# Side chains at the interface of a minibinder and a DUF2794 protein

Target, a DUF2794 domain-containing protein from Alphaproteobacteria: MSFLPFVENFHNSKLIFSKNELRKILSCYSIGVSKGNWKDYAIFFDNHETSFCMFKHSLASPDCILTKTDKSKKNNITYNLQLQNNKKTRFTRIDDLLALLKRREFKIIPTQ

Starting minibinder, 80 residues: SRYEVPLLYLRYNILYFLYGEKEARRLYDGGEVQTLLDLYRRGVSREEVEEAIAKADERIVDDYVDTVEEIFEAEAAANQ

Predicted starting complex, target first:
Amino acid sequence: MSFLPFVENFHNSKLIFSKNELRKILSCYSIGVSKGNWKDYAIFFDNHETSFCMFKHSLASPDCILTKTDKSKKNNITYNLQLQNNKKTRFTRIDDLLALLKRREFKIIPTQ
Amino acid sequence: SRYEVPLLYLRYNILYFLYGEKEARRLYDGGEVQTLLDLYRRGVSREEVEEAIAKADERIVDDYVDTVEEIFEAEAAANQ
């Protein structure tokens, strides 16, 4: 075996999305693509953060950015959601972030 | 040193699992099939679309793992 296994937060000292996190993000993203919200995405990472960026158009700035962060390197993981360059919303659990994203981007039909 | 993971587009992967590589590339490059409505107009069932999305999602996860590992291998080789 020549590769280090993926772990929940880190691979080779870089902060990454785990497989489980990426599956959850993609499930949400796929709904958005199917509704015409997004056409592309990109993933970035370094020592302190990783981002899933969602684009309405390939030449534009990201429409939606999901960021996982561990600034202190003390495994104190937080998540941020930024919609259309608005303020970031902070979460401690990715499930809460994705629930908000689904509610805002998929135009949940309100009970009248 | 920020790294980018160049993954295949979700739209392309959905088309790939519905129509195969040749037709998916033709449709993708031609800008056809932008939404699920376009697939339903072509006679694709809800069940077929859902299966293709699930397969596309798993392929993207596998590509992500492979790409991250390739980046780290290249970085390790450069530091020899």
């Amino acid at each position: 075996m020549s590769f280090l296994p993926f772990v929940e937060n880190f691979h080779n000292s870089k902060l990454i999305f785990s497989k489980n996190e990426l599956r959850k993000i993609l499930s949400c993203y796929s709904i958005g693509v199917s509704k015409g919200n997004w056409k592309d995405y990109a993933i970035f990472f370094d020592n302190h953060e990783t981002s899933f960026c969602m684009f309405k158009h390939s030449l534009a700035s990201p429409d939606c950015i999901l960021t996982k962060t561990d600034k202190s390197k003390k495994n104190n993981i937080t998540y941020n959601l930024q919609l259309q360059n608005n303020k970031k919303t902070r979460f401690t659990r990715i499930d809460d972030l994705l629930a908000l994203l689904k509610r805002r981007e998929f135009k949940i039909i309100p009970t009248q | 040193s920020r790294y980018e993971v160049p993954l295949l587009y979700l739209r392309y992967n959905i088309l790939y699992f519905l129509y195969g590589e040749k037709e998916a590339r033709r449709l993708y490059d031609g800008g056809e099939v932008q939404t699920l409505l376009d697939l339903y107009r072509r006679g694709v069932s809800r069940e077929e679309v859902e299966e293709a999305i699930a397969k596309a999602d798993e392929r993207i996860v596998d590509d992500y793992v492979d790409t991250v590992e390739e980046i780290f291998e290249a970085e390790a080789a450069a530091n020899q």

The site had a strand face and a helical face. The binder's strand 1 paired with the backbone of target I43 and F45, while its helix 4 ran from target L26 and L22 toward F6 and F45. Binder helices 1 and 3 met the target around V33 and S34.

All structures and binding outcomes described here were computed predictions, and none was measured. Each candidate was built on and compared with the current lead, initially the starting design.

## The N-terminal loop and helix 4

With R2->E, the binder's engagement with the target was predicted to be impaired. Binder R2, in the loop before strand 1, had rested against target F44. The candidate could not be placed reliably, so its contacts were unknown, although repulsion between glutamate and the nearby target D46 was a possible cause.

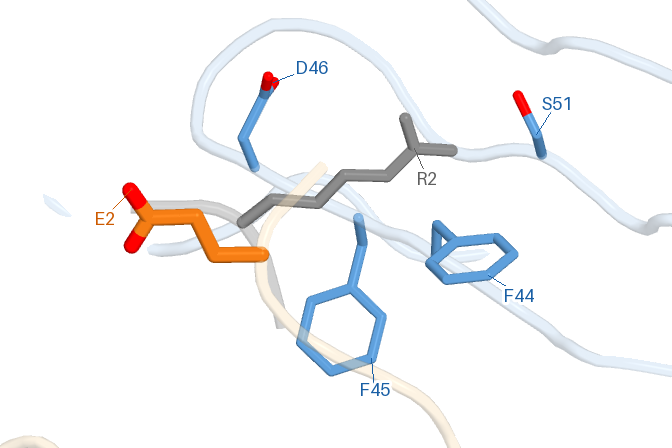
R2->E near target F44, F45 and D46, with the old side chain gray, the new one orange and target residues blue. Dashes in these pictures mark polar contacts in a single prediction; the text follows the consensus of the predictions, so the two can differ.

When the binder underwent V61->M, its complex was expected to form less readily. The valine, on helix 4, had packed against target L22. No dependable arrangement emerged with methionine, whose longer chain may have fitted poorly where a compact one had sat.

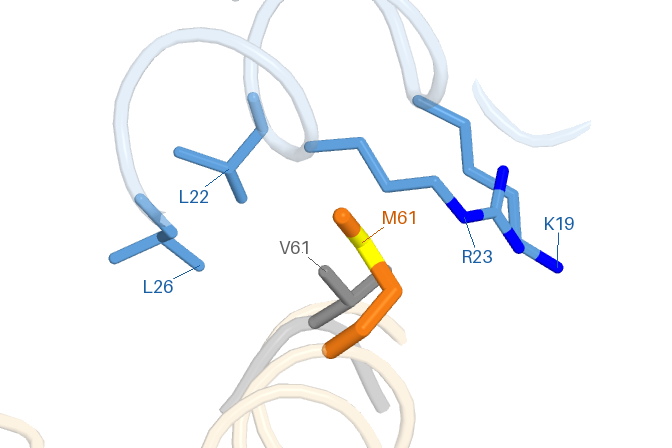
V61->M among target K19, L22, R23 and L26.

In the I71->K candidate, modelled binding was weaker than in the current lead. Binder I71, farther along helix 4, had lain against target F45. The new geometry was again uncertain, but a charge was plausibly a poor substitute for hydrocarbon beside that ring. The starting design remained the lead.

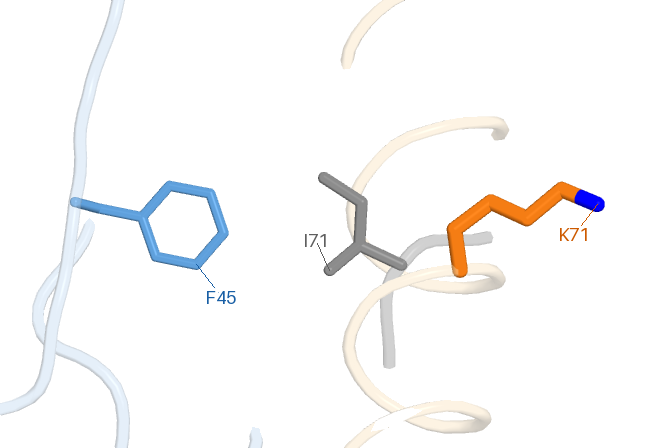
I71->K beside target F45, with the candidate overlaid on the earlier design's pose.

## Around the edges of the site

L36->T/F72->L strongly favored complex formation in the prediction, and the candidate became the current lead. On helix 3, binder T36 kept leucine's contact with target S34 and added a hydrogen bond between their backbones. The smaller side chain may have let the main chains approach. On helix 4, binder L72 touched target H11, N12, K14 and F45, just as phenylalanine had, and binder V61 also reached target R23. This comparison could not divide the credit between the changes.

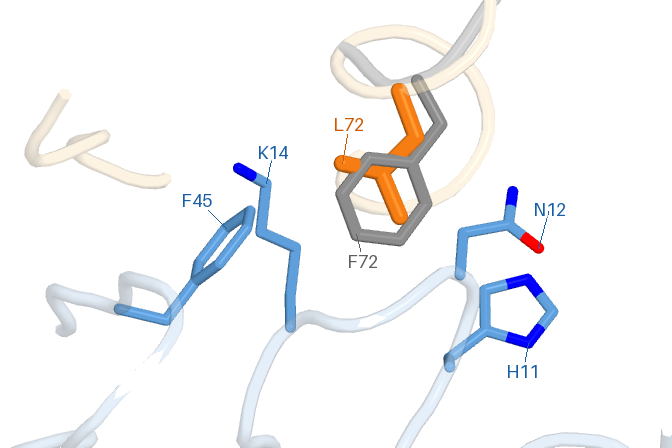
F72->L among target H11, N12, K14 and F45.

For R2->K/T36->L, the computed binding outlook was sharply negative, and neither change was kept. Binder K2 gave up arginine's contact with target F44 and only grazed F45 and D46. Binder L36 touched target V33 and S34 but lacked the backbone hydrogen bond. Elsewhere, binder L8 replaced L7 against target Y41, and binder Y64 and V65 left target F6. The result fitted a role for T36, though either change could have contributed.

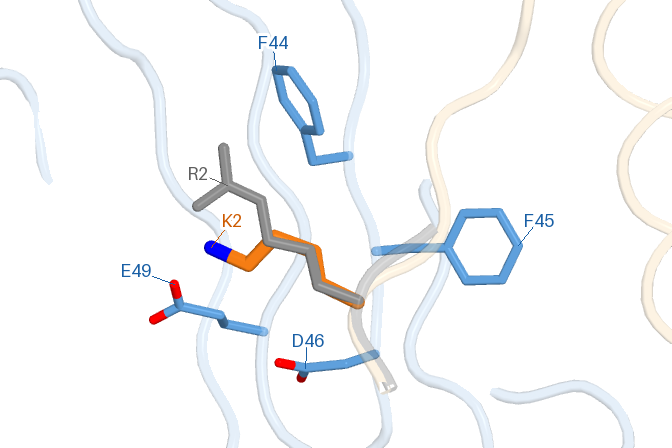
R2->K near target F44, F45, D46 and E49.

## Helix 4 against the helical face

D57->I, placed in the current lead, seemed favorable to predicted binding and was carried forward. Binder D57 had touched target L26 and hydrogen-bonded to S30. Isoleucine surrendered that bond but lay against target R23, L26 and S27, while binder E58 gained packing with target R23. Nonpolar coverage around the target leucine was apparently worth more than the polar bond, perhaps because a carboxylate is costly to withdraw from water.

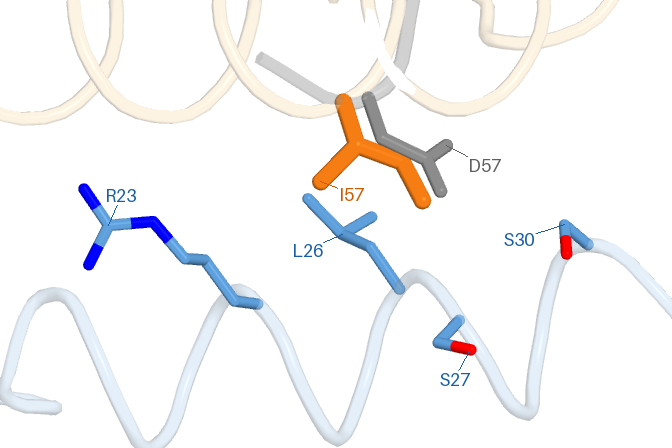
D57->I beside target R23, L26, S27 and S30.

When the binder took on Y64->F, its engagement was predicted to be preserved, and the lead stayed as it was. Both rings nestled against target F6, L22 and I43. Removing the hydroxyl cost the hydrogen bond to the backbone of target F17, and binder E69 lost contact with target F6. The ring therefore appeared to matter more than its hydroxyl.

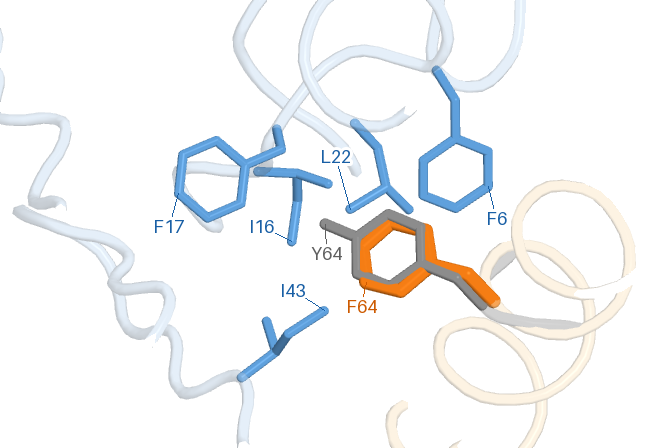
Y64->F among target F6, F17, L22 and I43.

## The N-terminus and the patch at target Y41

After S1->N, the complex was expected to form as readily as before, and the change was not adopted. At the binder's tip, either small polar residue merely brushed target F45 and D46, so there was probably little to gain or lose.

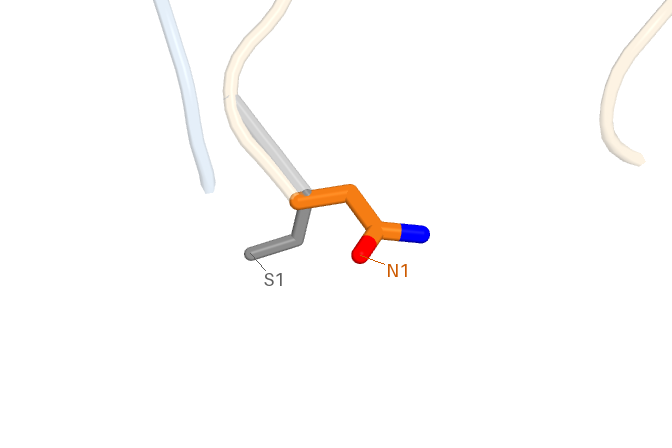
S1->N, with no target residue close enough to be drawn.

In the I60->K candidate, computed binding was about as strong as in the current lead, which kept isoleucine. On helix 4, I60 had packed against target L26, whereas lysine only skimmed target L22, L26 and Y41. Binder L8 traded its backbone hydrogen bond to target Y41 for packing, and binder L10 lost target V33. The contacts did not explain why these losses were tolerated.

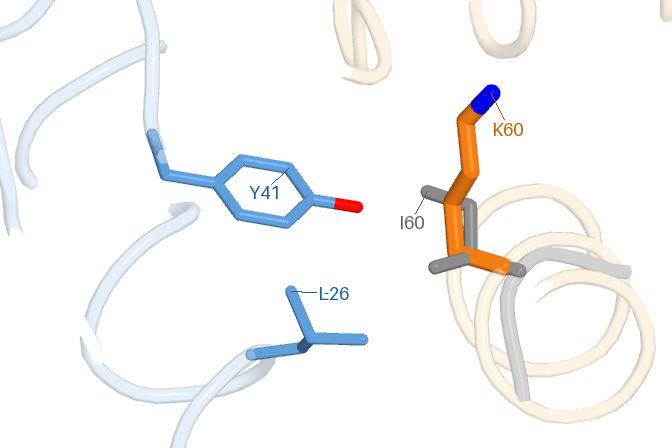
I60->K near target L26 and Y41.

Y9->P was predicted to favor complex formation and joined the lead. In the loop before helix 1, tyrosine had made only glancing contact with target D40, and proline made similarly faint contact with target Y41. Binder I60 gained packing against that same Y41, while binder Y3, T35 and I57 lost target K14, S34 and R23, respectively. These contacts offered no clear reason for the gain. Proline restricts the backbone, so it may have steadied the loop in a suitable shape.

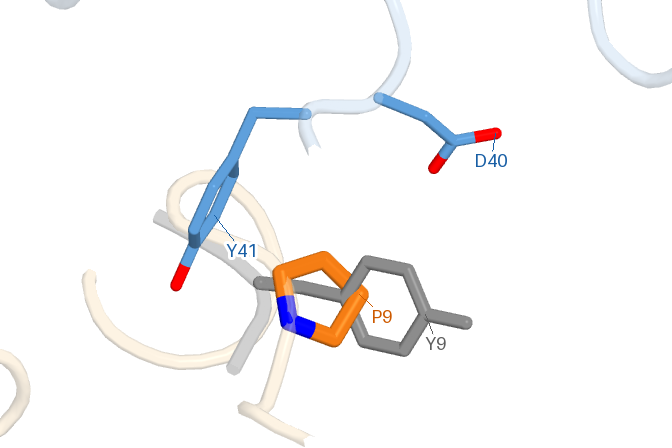
Y9->P near target D40 and Y41.

## The paired strands and the patch at target F6

For R2->V, the modelled binding outlook was neutral, and arginine was retained. Valine rested on target F44 as arginine had, and binder I57 regained target R23. Position 2 thus seemed not to need a positive charge. The earlier glutamate result more likely reflected added negative charge or poorer packing.

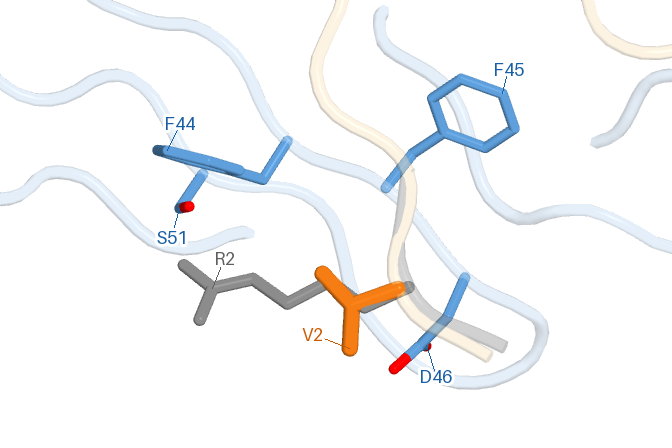
R2->V near target F44, F45 and D46.

Y3->I/V65->Y seemed inconsequential for predicted binding, and the lead was unchanged. On strand 1, binder I3 preserved both the packing and the backbone hydrogen bond with target F45, consistent with isoleucine's preference for strands. On helix 4, binder Y65 kept valine's contacts with target F6 and K19, added I16 and S18, and hydrogen-bonded to the target backbone at F17 and K19. However, binder Y64 and E69 lost target F6, so gains and losses may have cancelled.

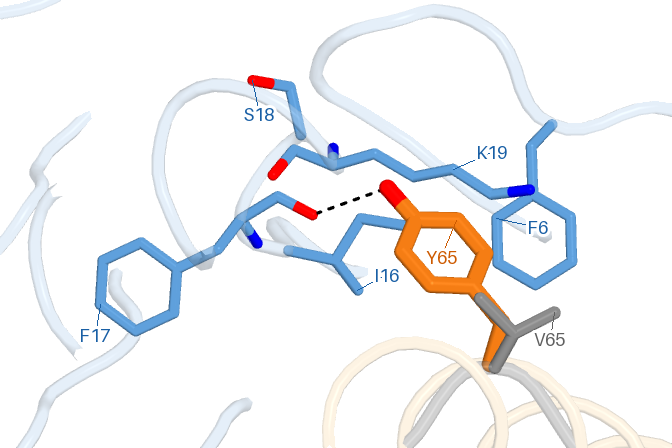
V65->Y among target F6, I16, F17, S18 and K19.

With E4->K, engagement was expected to be preserved, and glutamate stayed in the lead. Either residue at this strand 1 position leaned on target F44. Tolerance of the charge reversal suggested that the contact used the hydrocarbon stem common to both.

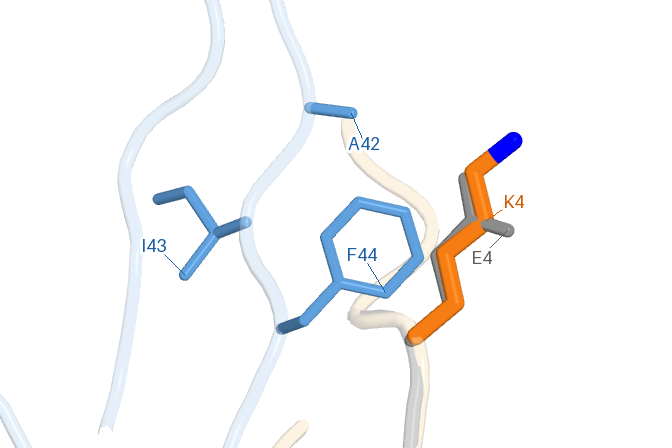
E4->K beside target A42, I43 and F44.

When the binder underwent V65->M, its complex was predicted to form about as readily, and valine was kept. Methionine touched target S18 and K19, where valine had touched F6 and K19. Binder Y64, V68 and E69 also came away from target F6, with E69 gaining a hydrogen bond to target H11. As with tyrosine here, lost packing on target F6 appeared tolerable when other contacts formed.

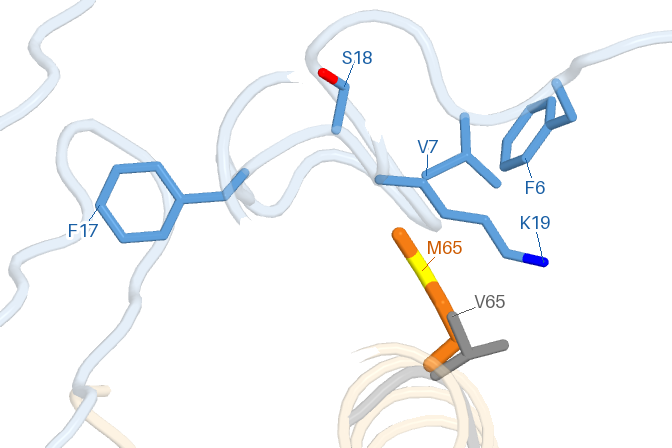
V65->M near target F6, S18 and K19.

## The far end of helix 4, and helix 3

In the L72->F candidate, modelled binding was about as strong as in the current lead, which retained leucine. Both residues contacted target H11, N12, K14 and F45, although with phenylalanine binder V68 lost target F45 and binder E69 lost target F6. This reversal isolated position 72. It pointed to L36->T as the likelier source of the earlier large gain, though the lead had changed in between.

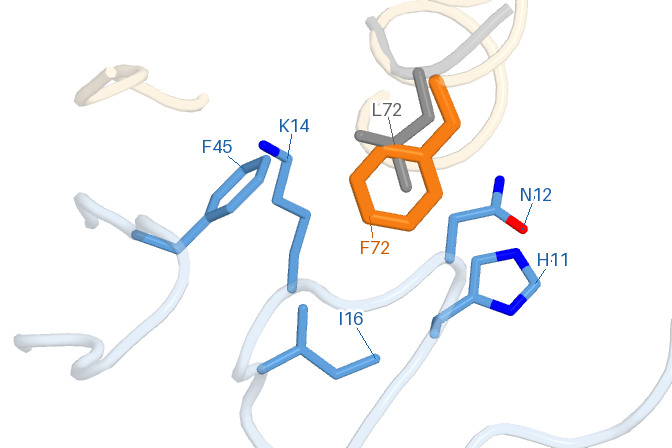
L72->F among target H11, N12, K14 and F45.

L37->E left predicted complex formation essentially unaffected and was not carried forward. Although next to binder T36 on helix 3, neither residue made lasting contact with the target, which probably explained why a charge was tolerated.

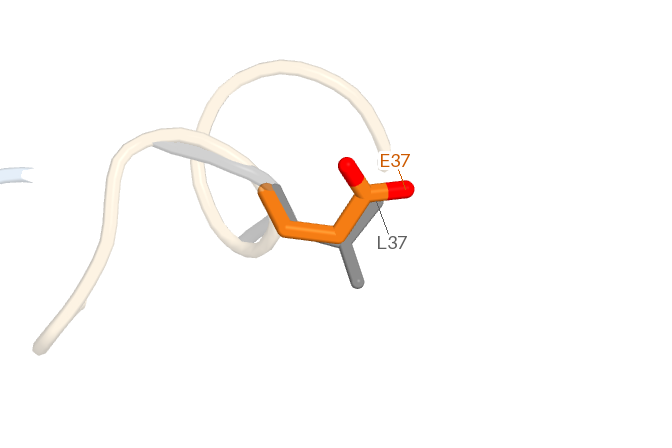
L37->E, with no target residue near enough to be shown.

## The whole interface

The best design carried Y9->P/L36->T/D57->I/F72->L. Its predicted binding ranked far above that of the start, and its interface was modelled with confidence.

Its sequence: SRYEVPLLPLRYNILYFLYGEKEARRLYDGGEVQTTLDLYRRGVSREEVEEAIAKAIERIVDDYVDTVEEILEAEAAANQ

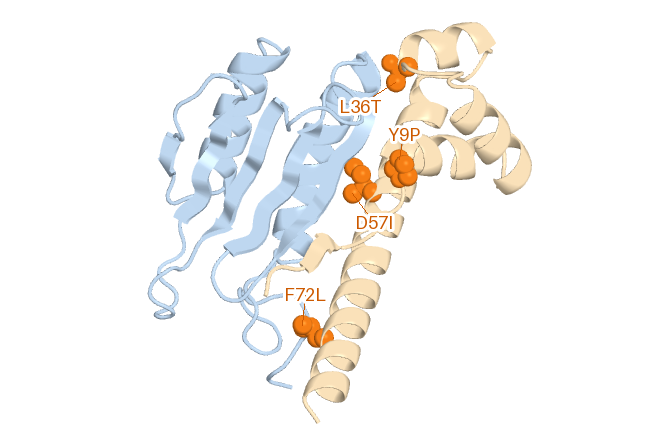
The final complex, with the target pale blue, the binder pale orange and side chains that differ from the start as orange spheres.

The predictions favored a binder that paired strand 1 with target I43 and F45 and presented a largely nonpolar face of helix 4. That face included isoleucine at 57 against target L26, compact valine at 61 against target L22, either tyrosine or phenylalanine at 64, and isoleucine at 71 against target F45, with leucine or phenylalanine at 72. They also favored proline at binder position 9 and, on less direct evidence, threonine at 36 with its backbone bonded to target S34.

Binder position 2 accepted arginine or valine against target F44, and positions 1, 3, 4, 37, 60 and 65 tolerated the substitutions tried. The predictions argued against glutamate at 2, methionine at 61, lysine at 71, and the combination of lysine at 2 with leucine at 36.